# An antibody Fv at the surface of MinC

The target is the C-terminal domain of the septum formation inhibitor MinC from Alphaproteobacteria. The binder is an antibody Fv with a heavy chain (HC) and a light chain (LC), each numbered sequentially. None of these designs has been made or assayed, so all structures and binding effects are predictions.

Target: MPGAAPHVEPHAHADANTLLIDQPVRSGQSVVFERGDITILGSVASGAEVMAGGSVHVYGTLRGRAIAGLAGNANARIFCSKLQAELLSIDGVYQTADDMPARILGKPVQAWLENDQMKISVLE

Starting design: VH: QVQLVQSGSEVKKPGASVKVSCKASGYDITGSRISWVRQAPGQGLEWMGWIKFDSGRKKYGNNLQGRVTVTTDTSTATAYMEVRSLTSDDTAVYYCARMGYLGQEGLFEVWGQGTLVTVSS VL: DVVMTQSPLSLPVTLGQPASISCRSSQSFHLSFLRFFINWFQQRPGQSPRRLIYKISSRDSGVPDRFSGSGSGTTFTLKISRVEAEDVGIYYCMQELQNLITFGQGTKVEIK

In silico complex, binder last:
């Protein structure tokens, strides 16, 4: 049910600035929400792009590009259920597929910044 | 009024250090990023580094990383830039600036007035 | 380091005429999100620099509409549709990929 979030605290992401996409983002599509977070209930295809002012949450396979923290928010994170991304970016710091170690590919992950350096860890 | 006010001009001898201050006022400094940019006489702009006020996260320009230190004092809303081991090639106007990036809505740009640092025997 | 190369370095212009400044980067900005990292600055004589354009083509607050930016890939252009006397100064392109900033060499615009 869109708009229903029974296990999410009201304003846990700092207000009503959250965009929920309840379908896959297909190749060639670009989803942009500069004011806040984006949540995708589905996969992000190769050649697709999701760009958020805040965090990006992909409940599916992330094959395309995820860009978080466009509003200068270095505390933004990227989450996905299965990492196969072409690119991850947080607050202007990015890694491409060539930069990602094989041990994290295909895994559920989170990405964040420490000292302006991207860290990616497997979610257990 | 949003302002960046820099310390006054300085004359230094080769081998000395200089520390330029940049005081911010008129906005919330949390998360604000201050860049330092210098301009030698008759030359273009050279980025030296940036620092975020609240976290102390920083990056430096490639050619200056060994001699430049940027810092902040959040209690006084002041950013600092220090250049050590000065040579005559370091004679320049030094600017601090808040530069918006990544298409941030409502974010403004502001530059300090510049601080002339002259390095001469 | 990403190198930004401007041309021309000196641009004498007649009042009321258009001016065009080119900037070429050593790295491609082919992806749409990379457009966020290209900016243009103006420095009038005796003044601090001022941002004119961000995200390749977005005018900053208070910038007259005679200024426009465009470009993709490795080539970016700043245009002034009709040069006014107050437009005298030096213009810089700037990139900030990976939060590392480099400026072009500058283009000095003068009234001839």

LC CDR1 lies across the target's strands, with LC F33 against target M51, I67, L87, S89 and Y94. LC CDR3 hydrogen-bonds to the backbone at target D91 and Y94. HC CDR2 offers positive charges to target D91 and D116, while HC CDR3 rests on target L70 and A71. Each trial is compared with the baseline, the best design so far.

## Polar contacts around target D91 and E49

Trial 1 makes LC N99M, replacing an asparagine that hydrogen-bonds to the backbone of target D91. The result is a large predicted loss, with no reliable pose. Methionine's side chain cannot donate that bond, which may help anchor LC CDR3.

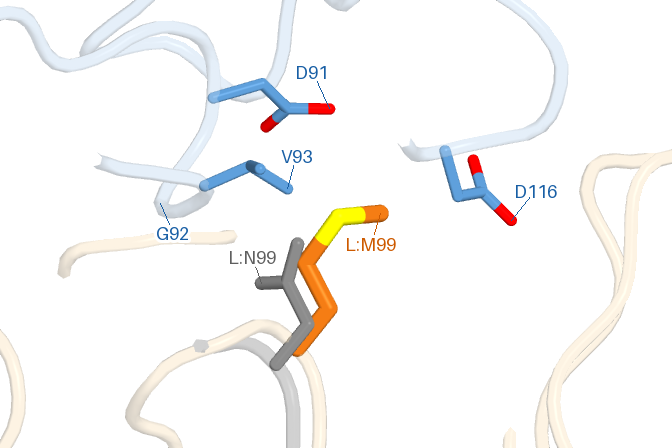
LC N99M near target D91, G92, V93 and D116, with the old side chain gray, the new one orange and target residues blue. Here and below, any dashes link polar atoms that lie close in one sampled model; the discussion ignores those that don't recur across predictions.

Trial 2 combines HC Y101L, LC L31M and LC S32Y. The old residues respectively hydrogen-bond to target D91, lean on target R65 and hydrogen-bond to target E49. The set is predicted to destabilize the complex severely, leaving its geometry uncertain. Lost polar contacts or crowding by the new tyrosine could be responsible.

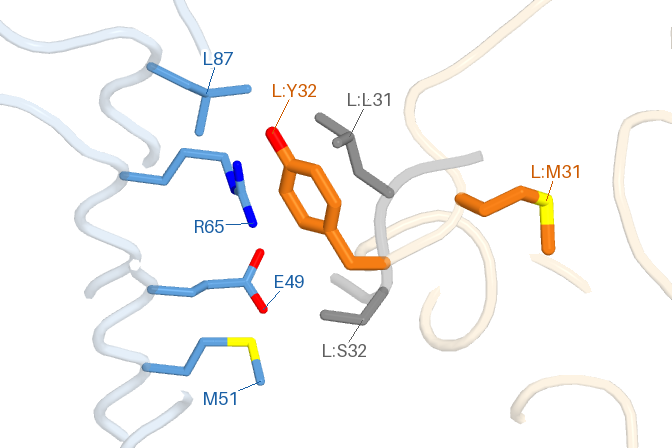
LC S32Y and L31M overlaid on the earlier pose, near target E49, M51, R65 and L87.

Trial 3 pairs HC Y101L with HC L102N, changing the tyrosine bonded to target D91 and a leucine resting on target L70. The pair is predicted to be damaging. HC L101 now meets target G72, and HC N102 bonds to the side chain and backbone of target D91. Those bonds apparently fail to repay what is given up.

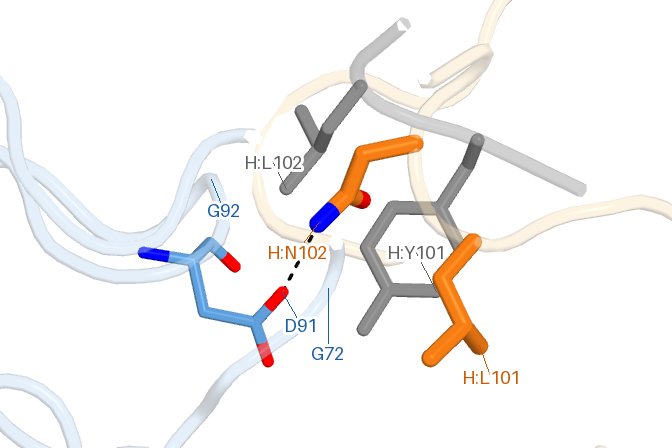
HC L102N and Y101L in the new pose, near target G72, D91 and G92.

Trial 4 introduces HC K52I, HC Y101N and LC Q98V. HC K52 bonds to the backbone of target G72, HC Y101 to target D91, and LC Q98 to the backbone of target Y94, on which it also lies. A large predicted loss follows, and no dependable pose emerges. Isoleucine and valine cannot form side-chain hydrogen bonds, a plausible cause. The starting design remains the baseline.

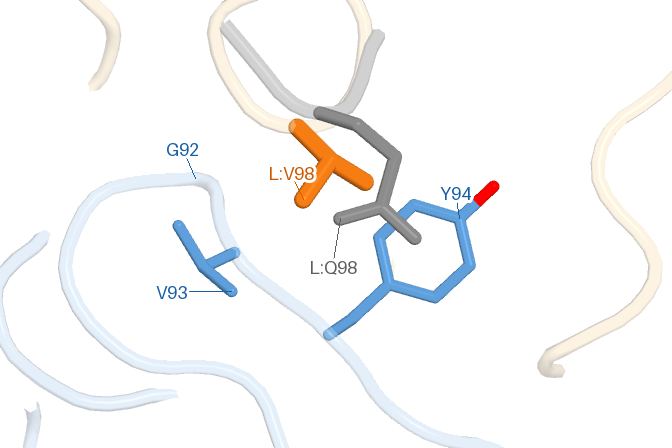
LC Q98V overlaid on the earlier pose, near target G92, V93 and Y94.

## The target loops at G72 and D91

Trial 5 makes HC G31N at a CDR1 position with no lasting target contact. It is predicted to stabilize the complex and joins the baseline. The asparagine only grazes target G72, while LC L31, F36 and F37 lose contact with target R65, L70 and G92, respectively. These contacts do not explain the gain, though replacing glycine might stiffen the loop.

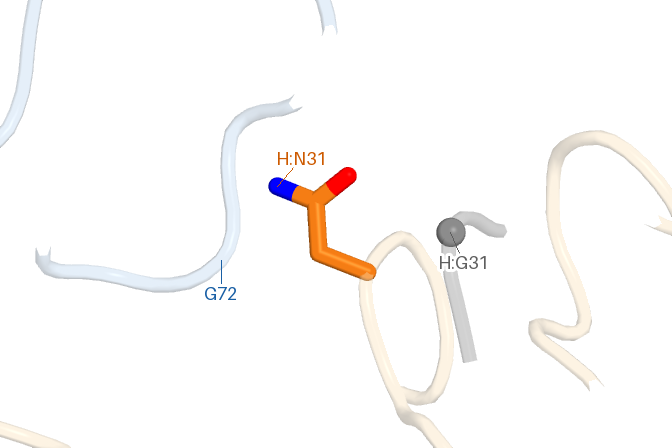
HC G31N beside target G72.

Trial 6 combines HC K52R, LC L31F and LC L34N. In this baseline, HC K52 bonds to target G72 and forms a salt bridge with target D91, while LC L31 and L34 touch target L87 and Y94. Together they give a predicted loss. The arginine keeps the lysine's interactions and the phenylalanine reaches target R65 as well as L87, but LC N34 leaves target Y94. HC R57 and Y101 also release target D91, so disturbed neighbors may contribute.

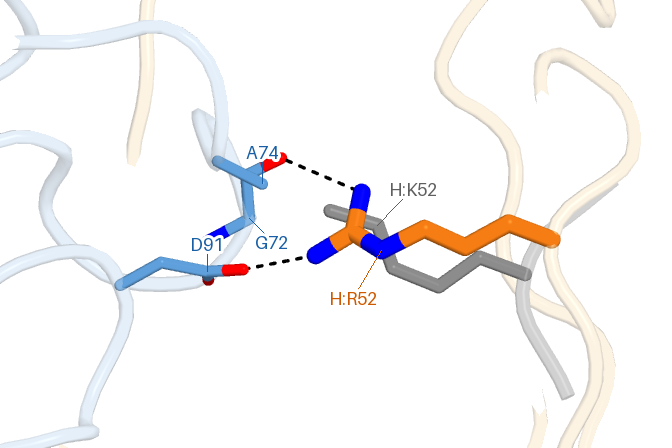
HC K52R near target G72, A74 and D91.

Trial 7 tries LC L97S and LC N99A. The leucine brushes target Y94, and the asparagine bonds to the target D91 backbone and lies against G92. This is predicted to be highly damaging, and the pose becomes unreliable. Alanine, like methionine, lacks the amide, again suggesting that the hydrogen bond matters, although LC L97S may share the blame.

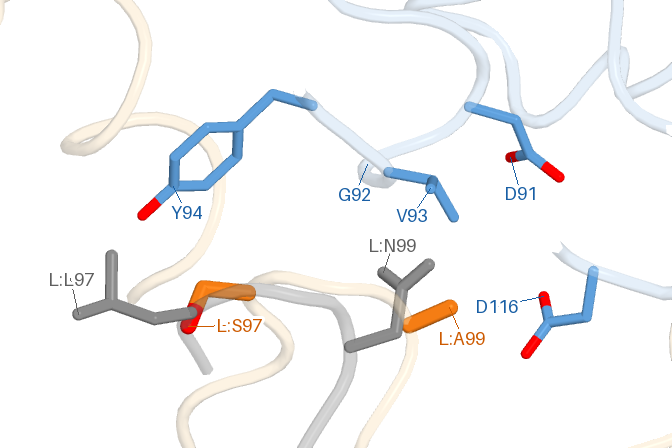
LC N99A and L97S near target D91, G92, V93, Y94 and D116.

## Target L70 and the strand surface

Trial 8 brings together HC L102S, HC Q104S and LC F36R. HC L102 rests on target L70, HC Q104 has no persistent contact, and LC F36 lies on target M51. The combination is predicted to be advantageous, and all three are carried forward.

HC S102 is free of the target, while HC S104 touches target L70 and hydrogen-bonds to E34. LC R36 keeps the contact with target M51 and adds a salt bridge to E49. Arginine plausibly suits this spot because its long stem can cover methionine while its tip reaches an acid. The gain belongs to the set, and comes despite losing the HC K59 bridge to target D116 and the HC Y101 bond to target D91.

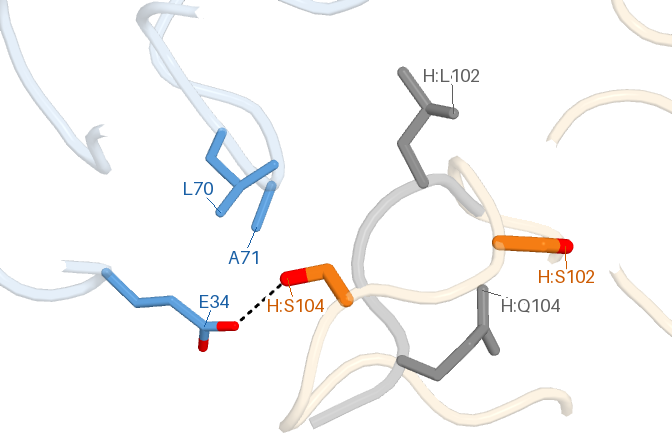
HC Q104S and L102S in the new pose, near target E34, L70 and A71.

Trial 9 makes HC Y101I and LC F33D. The tyrosine now sits on target L70, and the phenylalanine on target I67, L87, S89 and Y94. The pair is predicted to destabilize the complex greatly, and no convincing pose is found. Placing a carboxylate on this mostly nonpolar patch is the likeliest cost.

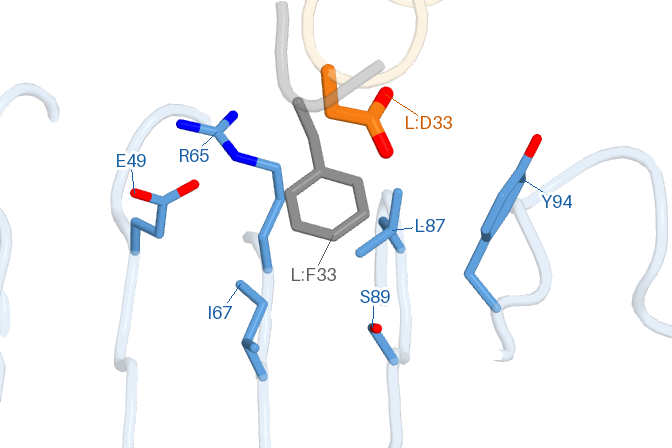
LC F33D overlaid on the earlier pose, near target E49, R65, I67, L87, S89 and Y94.

Trial 10 applies LC S32F, F33L and F37L. LC F33 covers that same patch, while LC S32 and F37 lightly touch target R65 and Y94. The predicted loss is large, with the pose unresolved. Leucine may cover the patch less fully, and phenylalanine may crowd the serine's site, but the effects cannot be separated.

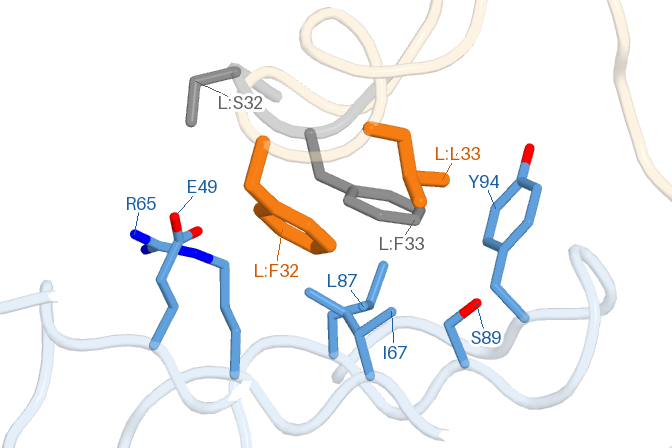
LC F33L and S32F near target E49, R65, I67, L87, S89 and Y94.

Trial 11 couples HC N31S with LC F37L. The asparagine now lies against target G72, and the phenylalanine skims target Y94. These substitutions are predicted to be very damaging. The serine just reaches target A71, the leucine has no lasting contact, and LC L31 leaves target T96. Such small changes hardly explain the outcome, so either old residue may support loop shape.

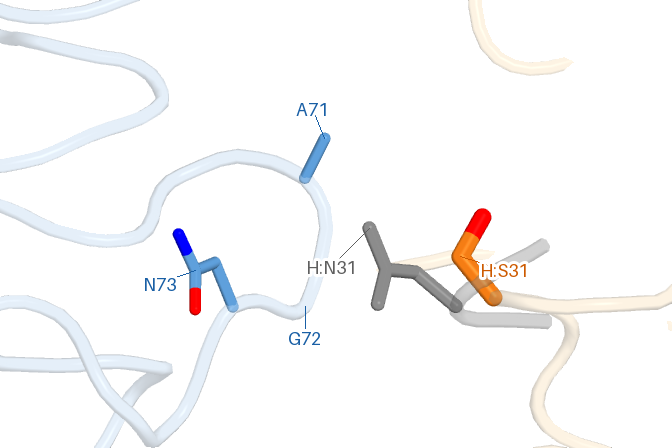
HC N31S near target A71, G72 and N73.

## Target Y94, D91 and the rim

Trial 12 makes LC Q98M, replacing the glutamine that lies on target Y94 and bonds to its backbone. A predicted loss results. Methionine touches target V93 and Y94 but forms no hydrogen bond. Extra nonpolar contact seems a poor substitute, consistent with the valine in trial 4.

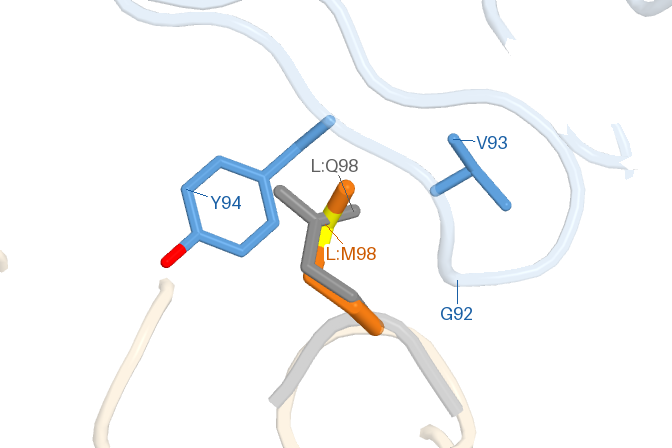
LC Q98M near target G92, V93 and Y94.

Trial 13 tests HC K52H, where lysine contacts target G72, bonds to its backbone and pairs with target D91. It is predicted to destabilize the complex. Histidine makes only glancing contact with either residue, probably because it is shorter and mostly uncharged.

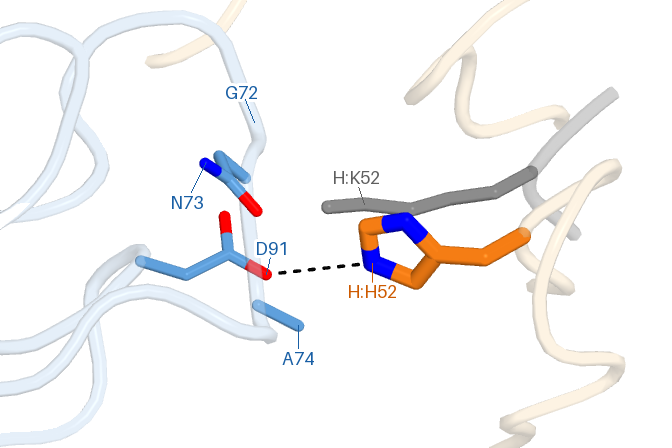
HC K52H near target G72, N73, A74 and D91.

Trial 14 combines HC E105D and LC L31N. The glutamate hydrogen-bonds through its backbone to target E34, whose negative charge lies close to its own, and the leucine touches target T96. The outcome is a predicted gain, and both substitutions are kept. LC N31 moves against target R65, and LC S32 regains its bond to target E49. HC D105 loses the backbone bond and remains near target E34, so relief of repulsion is not evident. A better seating of LC CDR1 is one possible explanation.

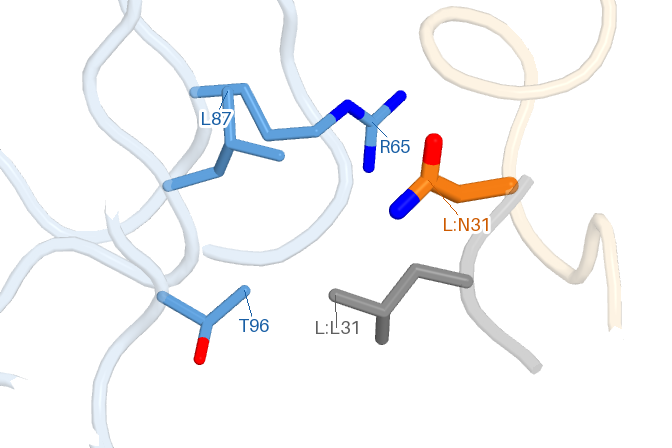
LC L31N near target R65, L87 and T96.

## The resulting interface

The best design carries HC G31N, L102S, Q104S and E105D with LC L31N and F36R. It shows a large predicted gain over the start, and its interface is modelled with confidence.

Final design: VH: QVQLVQSGSEVKKPGASVKVSCKASGYDITNSRISWVRQAPGQGLEWMGWIKFDSGRKKYGNNLQGRVTVTTDTSTATAYMEVRSLTSDDTAVYYCARMGYSGSDGLFEVWGQGTLVTVSS VL: DVVMTQSPLSLPVTLGQPASISCRSSQSFHNSFLRRFINWFQQRPGQSPRRLIYKISSRDSGVPDRFSGSGSGTTFTLKISRVEAEDVGIYYCMQELQNLITFGQGTKVEIK

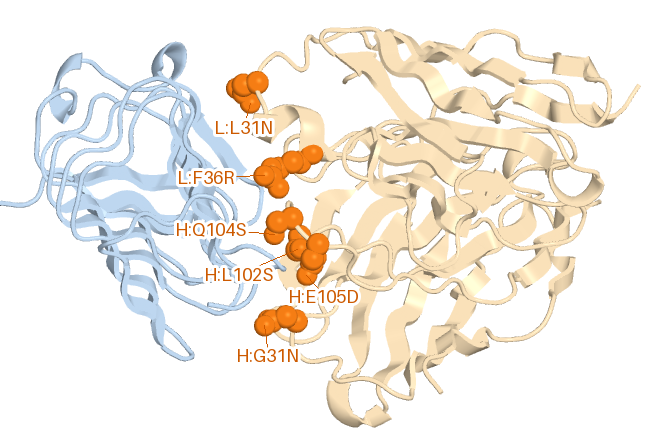
The final complex, with the target pale blue, the binder pale orange and the side chains that differ from the start as orange spheres.

The predictions favor amides at LC 98 and 99 for the backbone of target Y94 and D91, and a long positive side chain at HC 52 for target G72 and D91. Single substitutions support each of these positions, as they do asparagine over glycine at HC 31. HC R57 and K59, never varied, complete the salt bridges to target D91 and D116.

Evidence from combined substitutions favors an aromatic ring at LC 33 over target I67, L87, S89 and Y94, with LC L34 also against Y94. Around this core, the preferred design has small polar residues: LC N31 by target R65, LC S32 bonded to target E49 and R65, and HC S104 bonded to target E34. LC R36 covers target M51, though its bridge to E49 is absent from the final model.

The predictions argue against trading the backbone-binding side chains for nonpolar ones and, less directly, against bulk at LC 32, an acid at LC 33 or leucine at LC 37.